# Substitutions in a nanobody modelled against DNA topoisomerase IV

The starting design was a nanobody that sat against its target, DNA topoisomerase IV from Bacteroidota (possibly a single domain), mainly through its CDR3 loop. All structures and binding outcomes here were computed from predicted complexes, and none was measured.

Target sequence: MRFFYLLLLLTLLSCYSTTRNCKDFKTGEFYSEVIIGDVLYKSTFSRSKNLQVEIYNKKTDSSQLRWINDCEVVFKTINPKNMAEQKDIHLKILTTTDSSYTYEYSYVGEIKKQKGIAYRVK

Starting nanobody: EVQLVESGGGLVQPGGSLTLSCAASGSVENIIKMAWYRQAPGKKRELVAGIDNDGSTNYMDSVKGRFTISRDNAKNSVYLQMNSLRAEDTAVYYCAAFVDLRLGFIIQYWGQGTLVTVSS

Predicted starting complex, target first:
């Protein structure tokens, strides 16, 4: 009887898993919001399979995308202007809805991650 | 990566003054804002003051007129001048740097904190 209840508890833990549908967000038009220290940072971007064009503070720039798996992508700056822009950015999609996703990012190899949310635009 | 080192905390009497300093090192060229936060025991960490690259400042209401944030771009350092200190200002003060990794990929780095105690 006690072992039966332990097995039941293990199955209940499995019911907390969530479904991500990261493939739906590999292409499209989006805007993103990141809150850092009570400040909201917004940007808009278009994404295709291997390219993202970002608009931020009236500046436009492009990144080459390399998807490691369905939910993780590396951004490489096209035409980097300084040493900092030569560093690649790793982004991981954490959760999805039909029209939005949460994500985290950093320079590749850094442990500290920043989180944000992106919304599909029609 | 950015490293932040705070200094200048200590024990001070009510009505006294302190200057906190924070030096940034590492990949400092992409810092767009520096700020001071504080956390008292049992309370949430709260923004005290911030300074953007263009020199624009912001302050929480309870410190306006008493605290002044400033920076030295040559030293990649930010300072918090705290005047007319009150017991309610007792907290660990944290320096933060906001770094634009690229085109709106913003990340925040923290220092280890410096304790300010306002007590008789």
């Amino acid at each position: 009887m006690r072992f039966f209840y332990l097995l039941l508890l293990l199955t209940l833990l499995s019911c907390y898993s969530t479904t991500r549908n990261c493939k739906d967000f590999k292409t499209g038009e989006f805007y993103s919001e990141v809150i850092i220290g009570d400040v909201l940072y917004k940007s808009t971007f278009s994404r295709s399979k291997n390219l993202q064009v970002e608009i931020y503070n009236k500046k436009t720039d492009s990144s080459q995308l390399r998807w490691i798996n369905d939910c993780e992508v590396v951004f490489k700056t096209i035409n980097p202007k300084n040493m900092a822009e030569q560093k690649d950015i790793h982004l991981k999609i954490l959760t999805t809805t039909d029209s939005s996703y949460t994500y985290e990012y950093s320079y590749v190899g850094e442990i500290k991650k920043q989180k944000g949310i992106a919304y599909r635009v029609k | 990566e950015v490293q932040l080192v705070e200094s200048g905390g200590g024990l001070v009497q009510p009505g006294g003054s302190l200057t906190l300093s924070c030096a940034a090192s590492g990949s400092v060229e992409n810092i767009i804002k520096m700020a001071w936060y504080r956390q008292a025991p049992g309370k949430k960490r709260e923004l005290v003051a911030g300074i953007d690259n263009d020199g624009s400042t912001n302050y929480m209401d309870s410190v306006k007129g008493r605290f002044t944030i400033s920076r030295d771009n040559a030293k990649n350092s930010v300072y918090l001048q705290m005047n007319s200190l009150r017991a309610e200002d007792t907290a660990v003060y944290y320096c933060a740097a906001f770094v634009d990794l690229r085109l709106g990929f913003i990340i925040q780095y923290w220092g280890q904190g410096t304790l300010v105690t306002v007590s008789s």

Residues are numbered sequentially along each chain, without an antibody numbering scheme. The binder's Phe105 lay on a hydrophobic patch of target Phe75, Ile89, Leu91 and Tyr105, while its Phe98 and Ile106 covered target Ile36 and Tyr41. Binder Arg102 formed a salt bridge with target Asp61, and binder Tyr109 hydrogen-bonded to target Glu110.

## Phenylalanine 98 to tyrosine, tyrosine 109 to threonine

Predicted affinity was about unchanged, so the starting design was kept. Binder Tyr98 covered target Ile36 and Tyr41 as phenylalanine had, but the shorter Thr109 lost the hydrogen bond to target Glu110. A new salt bridge from binder Glu1 to target Lys87 may have compensated.

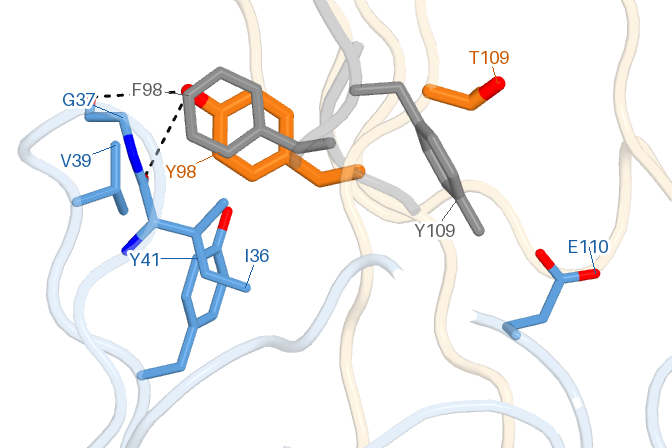
Binder Tyr98 and Thr109 with target Ile36, Tyr41 and Glu110; old side chains are gray, new ones orange and target residues blue. These views use one predicted model apiece and draw its polar contacts as dashes; the description keeps to bonds found in a majority of the models.

## Phenylalanine 98 to tyrosine, leucine 101 to methionine, arginine 102 to tyrosine, phenylalanine 105 to leucine

This mutant was computed to be neutral and was set aside. Binder Tyr102 traded arginine's salt bridge for packing against target Asp61 and Glu85 and a hydrogen bond to the target's Ser62 backbone. Binder Met101 added target Ile89, while position 105 lost target Phe75 and Leu91. Gains and losses apparently balanced.

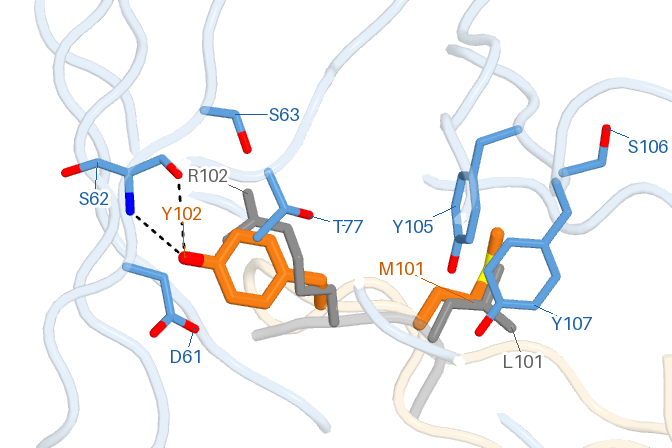
Binder Tyr102 and Met101 with target Asp61, Thr77 and Tyr107.

## Glutamate 29 to aspartate, leucine 101 to isoleucine, glycine 104 to serine, phenylalanine 105 to leucine

These substitutions left predicted affinity much the same and were not retained. In a shifted pose, binder Ser104 hydrogen-bonded to target Glu54, and binder Leu105 lay against target Ile89, Tyr103 and Tyr105. The salt bridge to target Asp61 disappeared, perhaps cancelling the serine's contribution.

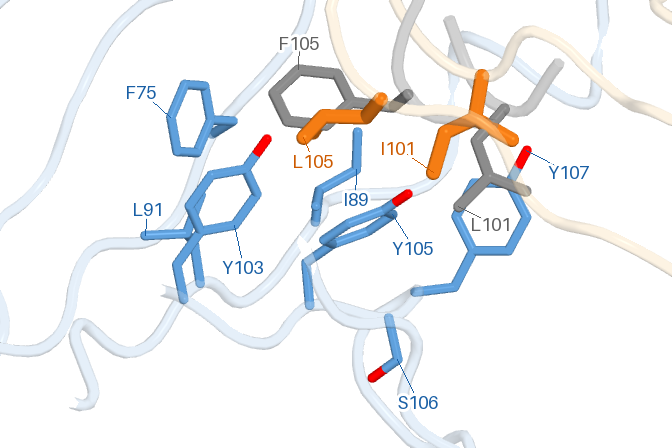
Binder Leu105 and Ile101 with target Ile89, Tyr103 and Tyr105.

## Leucine 101 to isoleucine, isoleucine 106 to proline

Predicted affinity was higher, making this the best design so far. The pose shifted, and binder Pro106 added target Val34 while keeping target Ile36, Tyr41 and the backbone hydrogen bond to target Tyr105. Binder Ile101 lost leucine's steady contacts. Proline restricts the backbone and may have steadied the loop, although it was not tested alone.

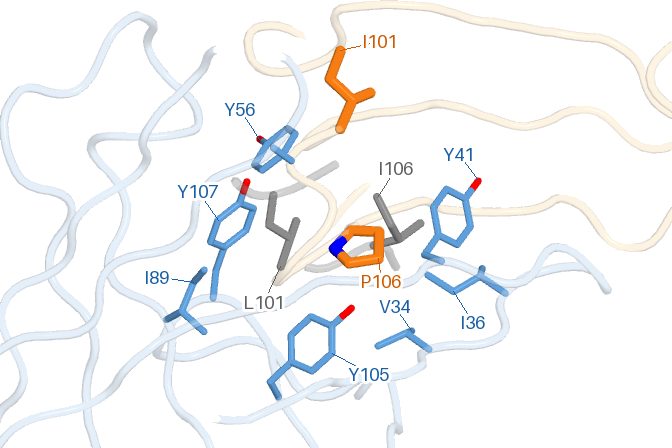
Binder Pro106 and Ile101 with target Val34, Ile36, Tyr41 and Tyr105.

## Aspartate 100 to threonine, leucine 103 to methionine

The pair was computed to be unfavorable and was dropped. Binder Thr100 lost aspartate's hydrogen bond to target Tyr107. Where leucine had rested on target Tyr56, binder Met103 only grazed the surface. The pose also moved, taking binder Glu1 away from target Glu110 and Lys112, so several losses probably contributed.

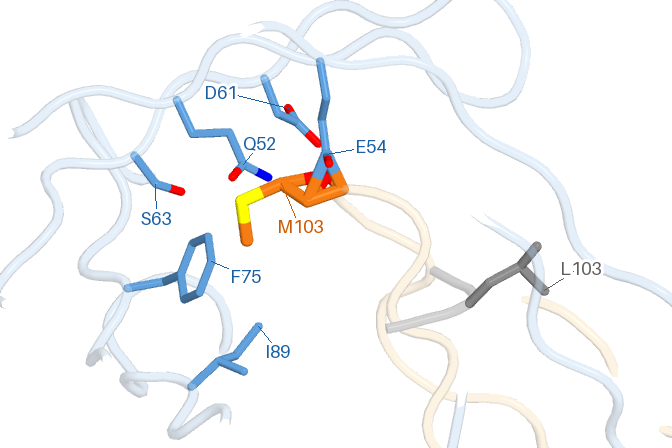
Binder Met103 with target Glu54 and Asp61, the old binder overlaid on the new pose.

## Proline 106 to tyrosine, isoleucine 107 to tryptophan

Predicted affinity stayed level with the best design so far, which was kept. Binder Trp107 spread its large ring onto target Ser106, Lys112, Lys113 and Gln114. However, binder Tyr106 lost target Tyr41, and binder Glu1 lost hydrogen bonds as the pose shifted, possibly offsetting the wider coverage.

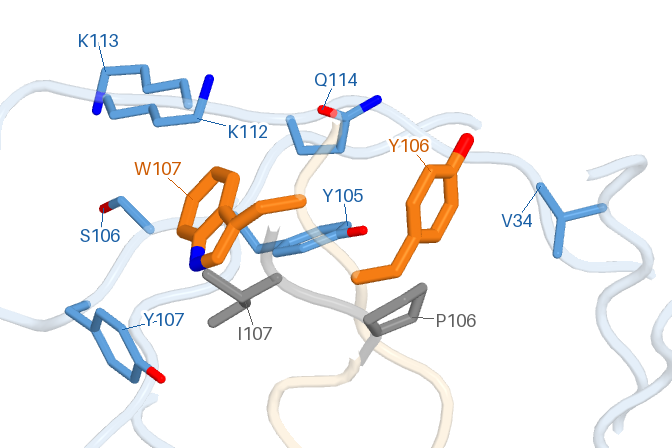
Binder Tyr106 and Trp107 with target Val34, Tyr105 and Lys112.

## Phenylalanine 105 to glycine, tyrosine 109 to tryptophan

This mutant was computed to be strongly unfavorable and was discarded. It could not be placed reliably, so its contacts were unknown. Glycine removed the ring that had covered the target's hydrophobic patch, a plausible cause, but replacing the tyrosine bonded to target Glu110 may also have mattered.

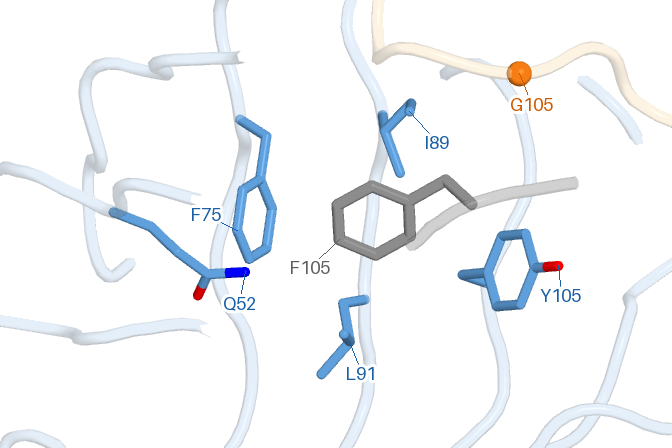
Binder Gly105, laid onto the earlier design's pose, with target Phe75, Ile89 and Leu91.

## Glutamate 29 to aspartate, aspartate 100 to tyrosine, arginine 102 to glycine, leucine 103 to alanine

Together these were computed to be favorable, and all four were carried forward. In a shifted pose, binder Tyr100 gave up target Tyr107 to pack against target Tyr56 and hydrogen-bond to target Asp61, taking over partners of the old leucine and arginine. Binder Ala103 settled on target Phe75, and Asn30 in CDR1 gained hydrogen bonds to target Asn82 and Glu85. The smaller residues at 102 and 103 may have made room for this rearrangement.

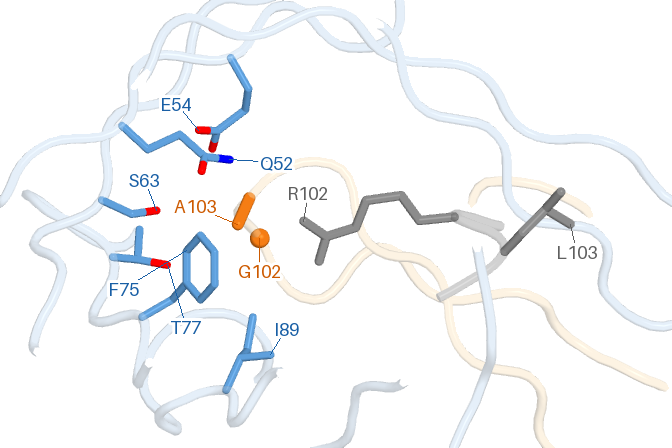
Binder Gly102 and Ala103 with target Phe75 and Thr77, the old binder overlaid on the new pose.

## Asparagine 30 to glutamine, glycine 104 to histidine, phenylalanine 105 to lysine, proline 106 to isoleucine

Predicted affinity was far lower, and the mutant was rejected. No dependable pose emerged. Lysine would have brought a charge to the target's hydrophobic patch, and histidine could have crowded target Glu54, but neither effect could be separated from those of the other substitutions.

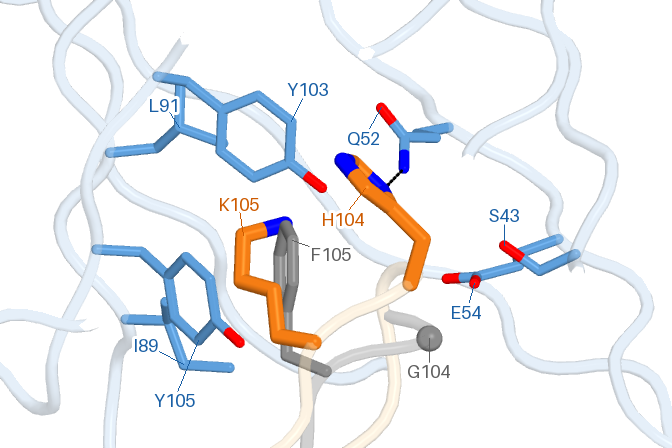
Binder His104 and Lys105 with target Glu54, Ile89 and Leu91.

## Phenylalanine 98 to tyrosine, alanine 103 to lysine

This combination was computed to be highly unfavorable and was not kept. Binder Lys103 made a salt bridge with target Asp61, but binder Tyr100 lost its hydrogen bond to that same residue. Binder Tyr98 lost target Val39 and Tyr41, and binder Ile32 lost target Tyr41 and Tyr56. Since Tyr98 had appeared in neutral mutants, lysine was the likelier cause, perhaps gaining its salt bridge at its neighbours' expense.

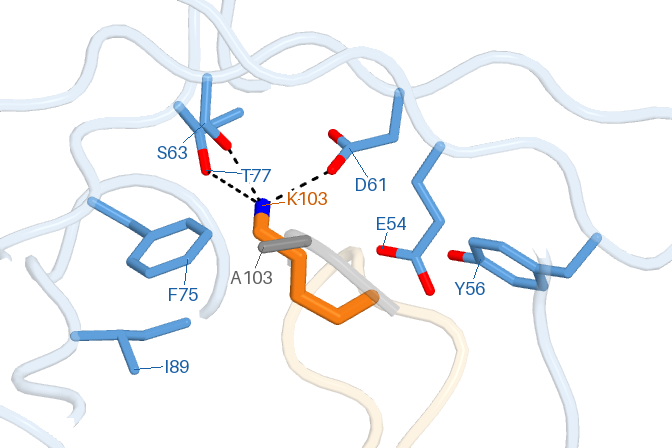
Binder Lys103 with target Asp61, Ser63, Phe75 and Thr77.

## Alanine 103 to tyrosine, phenylalanine 105 to tryptophan

The mutant had much lower predicted affinity and was dropped. Binder position 103 left target Phe75 for target Asp61, while binder Trp105 kept most of the hydrophobic patch but lost target Tyr103. The pose shifted and CDR1 lost contacts with target Tyr41, Tyr56 and Glu85, suggesting that the larger rings displaced the binder.

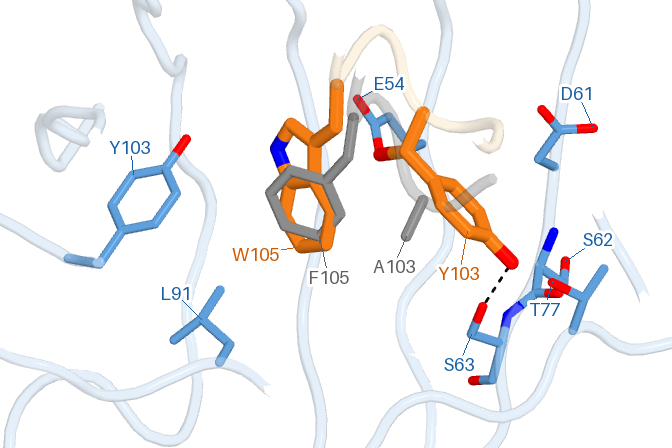
Binder Trp105 and Tyr103 with target Asp61, Leu91 and Tyr103.

## Serine 27 to isoleucine, glycine 104 to leucine

Predicted affinity was lower, so neither substitution was retained. Both added packing, binder Ile27 against target Ala84 and Lys87, and binder Leu104 against target Phe45. Elsewhere, CDR1 lost its hydrogen bond to target Glu85 and its contacts with target Tyr56 and Val39, which seemingly outweighed the gains.

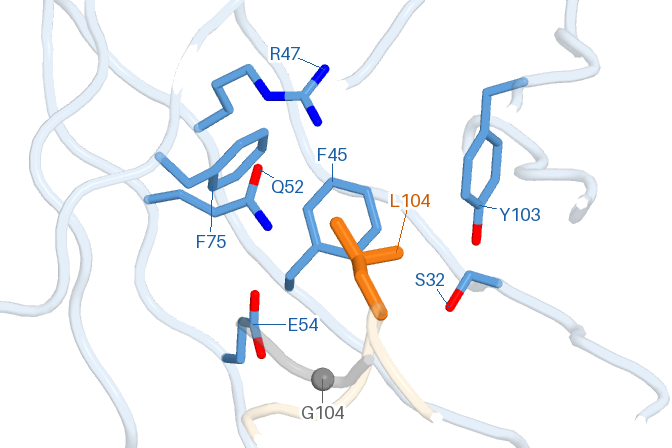
Binder Leu104 with target Phe45, Gln52 and Glu54.

## Phenylalanine 105 to leucine, glutamine 108 to methionine

This pair was computed to be strongly favorable and became the best design so far. Binder Met108 kept target Ile36 and added target Gly37, plausibly suiting that nonpolar spot better than glutamine. Binder Leu105 retained only target Tyr103 and Tyr105, and binder Ile101 gained the latter. These modest changes did not explain the size of the improvement.

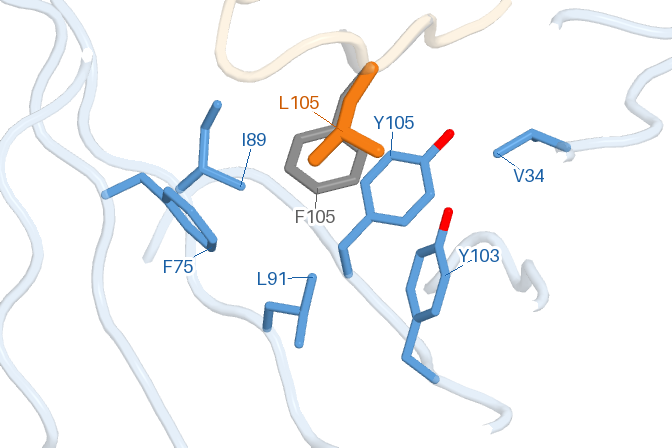
Binder Leu105 with target Phe75, Leu91, Tyr103 and Tyr105.

## Lysine 33 to leucine, alanine 103 to histidine

Predicted affinity fell far below that of the best design so far, which stayed in place. The mutant had no trustworthy pose. Previously, binder Lys33 had rested on target Val39, and binder Ala103 had touched target Phe75 while its backbone bonded to target Glu54. Histidine may have been too bulky there, though the leucine could have shared responsibility.

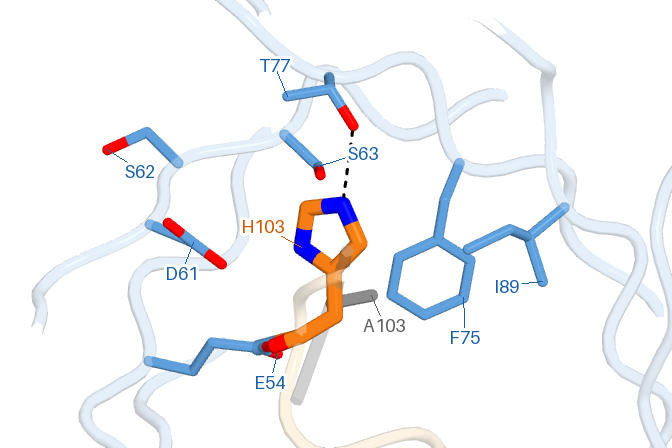
Binder His103 with target Glu54, Asp61 and Phe75.

## Lysine 33 to threonine, asparagine 53 to phenylalanine, glycine 104 to serine, isoleucine 107 to leucine

The set was computed to be very unfavorable and was discarded. Binder Thr33 exchanged packing on target Val39 for a hydrogen bond to target Tyr41, and binder Phe53 found no steady partner. Binder Ser104 bonded through the backbone to target Glu54, and binder Leu107 added target Tyr105. Packing on target Asn82 and Asp61 was lost elsewhere, but the contacts did not account for so large a drop.

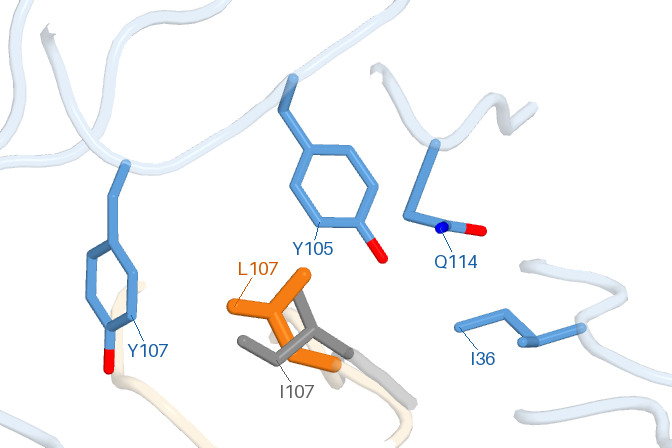
Binder Leu107 with target Tyr105 and Tyr107.

## Asparagine 30 to arginine, phenylalanine 98 to methionine

Predicted affinity was higher, and both substitutions were kept. Asparagine had hydrogen-bonded to target Asn82 and Glu85; the longer, positive Arg30 formed salt bridges with target Asp61 and Glu85 and lay against target Tyr56. Binder Met98 preserved the contacts with target Ile36, Val39 and Tyr41. Charge pairing was the likelier source of the gain, though it was not isolated.

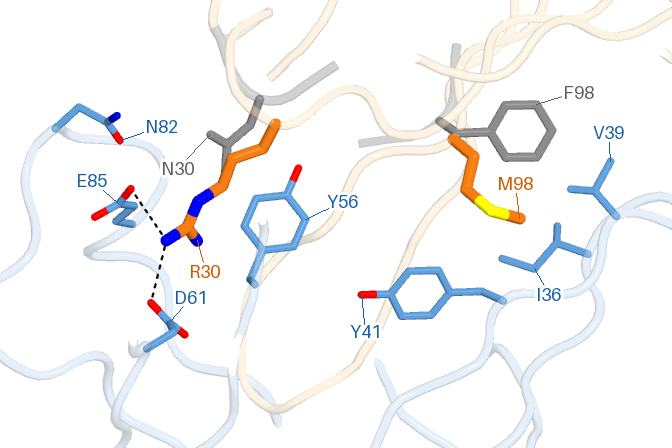
Binder Arg30 and Met98 with target Tyr41, Tyr56, Asp61 and Glu85.

## The final design and the target's preferences

That last mutant was the best overall, with a confidently modelled interface and far higher predicted affinity than the start. It carried Asp29, Arg30, Met98, Tyr100, Ile101, Gly102, Ala103, Leu105, Pro106 and Met108.

Final nanobody: EVQLVESGGGLVQPGGSLTLSCAASGSVDRIIKMAWYRQAPGKKRELVAGIDNDGSTNYMDSVKGRFTISRDNAKNSVYLQMNSLRAEDTAVYYCAAMVYIGAGLPIMYWGQGTLVTVSS

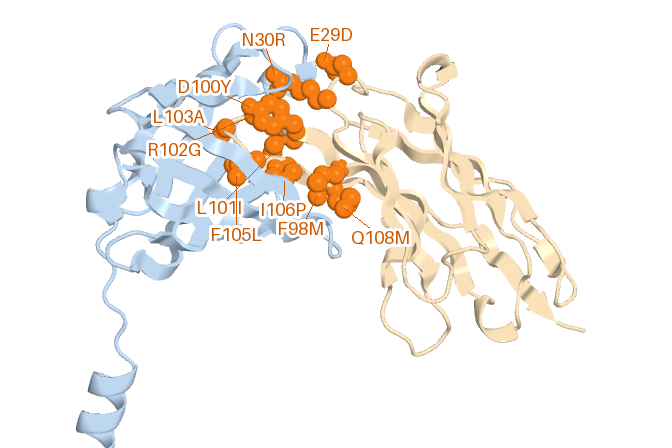
The final complex, with the target pale blue, the binder pale orange and substituted side chains as orange spheres.

The predictions favored a largely hydrophobic CDR3 lying across the target's strands, although grouped substitutions left each position's role an inference. Binder Met98, Pro106 and Met108 together covered target Val34, Ile36, Val39 and Tyr41. Binder Ile101, Leu105 and Ile107 covered target Ile89, Tyr103, Tyr105 and Tyr107. The target's acidic Glu54, Asp61 and Glu85 were best met by arginine at binder position 30, a hydrogen-bonding tyrosine at 100, and small residues at 103 and 104 that allowed backbone hydrogen bonds.

At binder position 105, the predictions favored leucine or phenylalanine over mutants carrying glycine, lysine or tryptophan. They also went against every mutant that enlarged binder Ala103, put histidine or leucine at 104, or replaced binder Lys33. Above all, they favored keeping the middle of CDR3 compact, since contacts gained through bulk there tended to coincide with contacts lost from CDR1.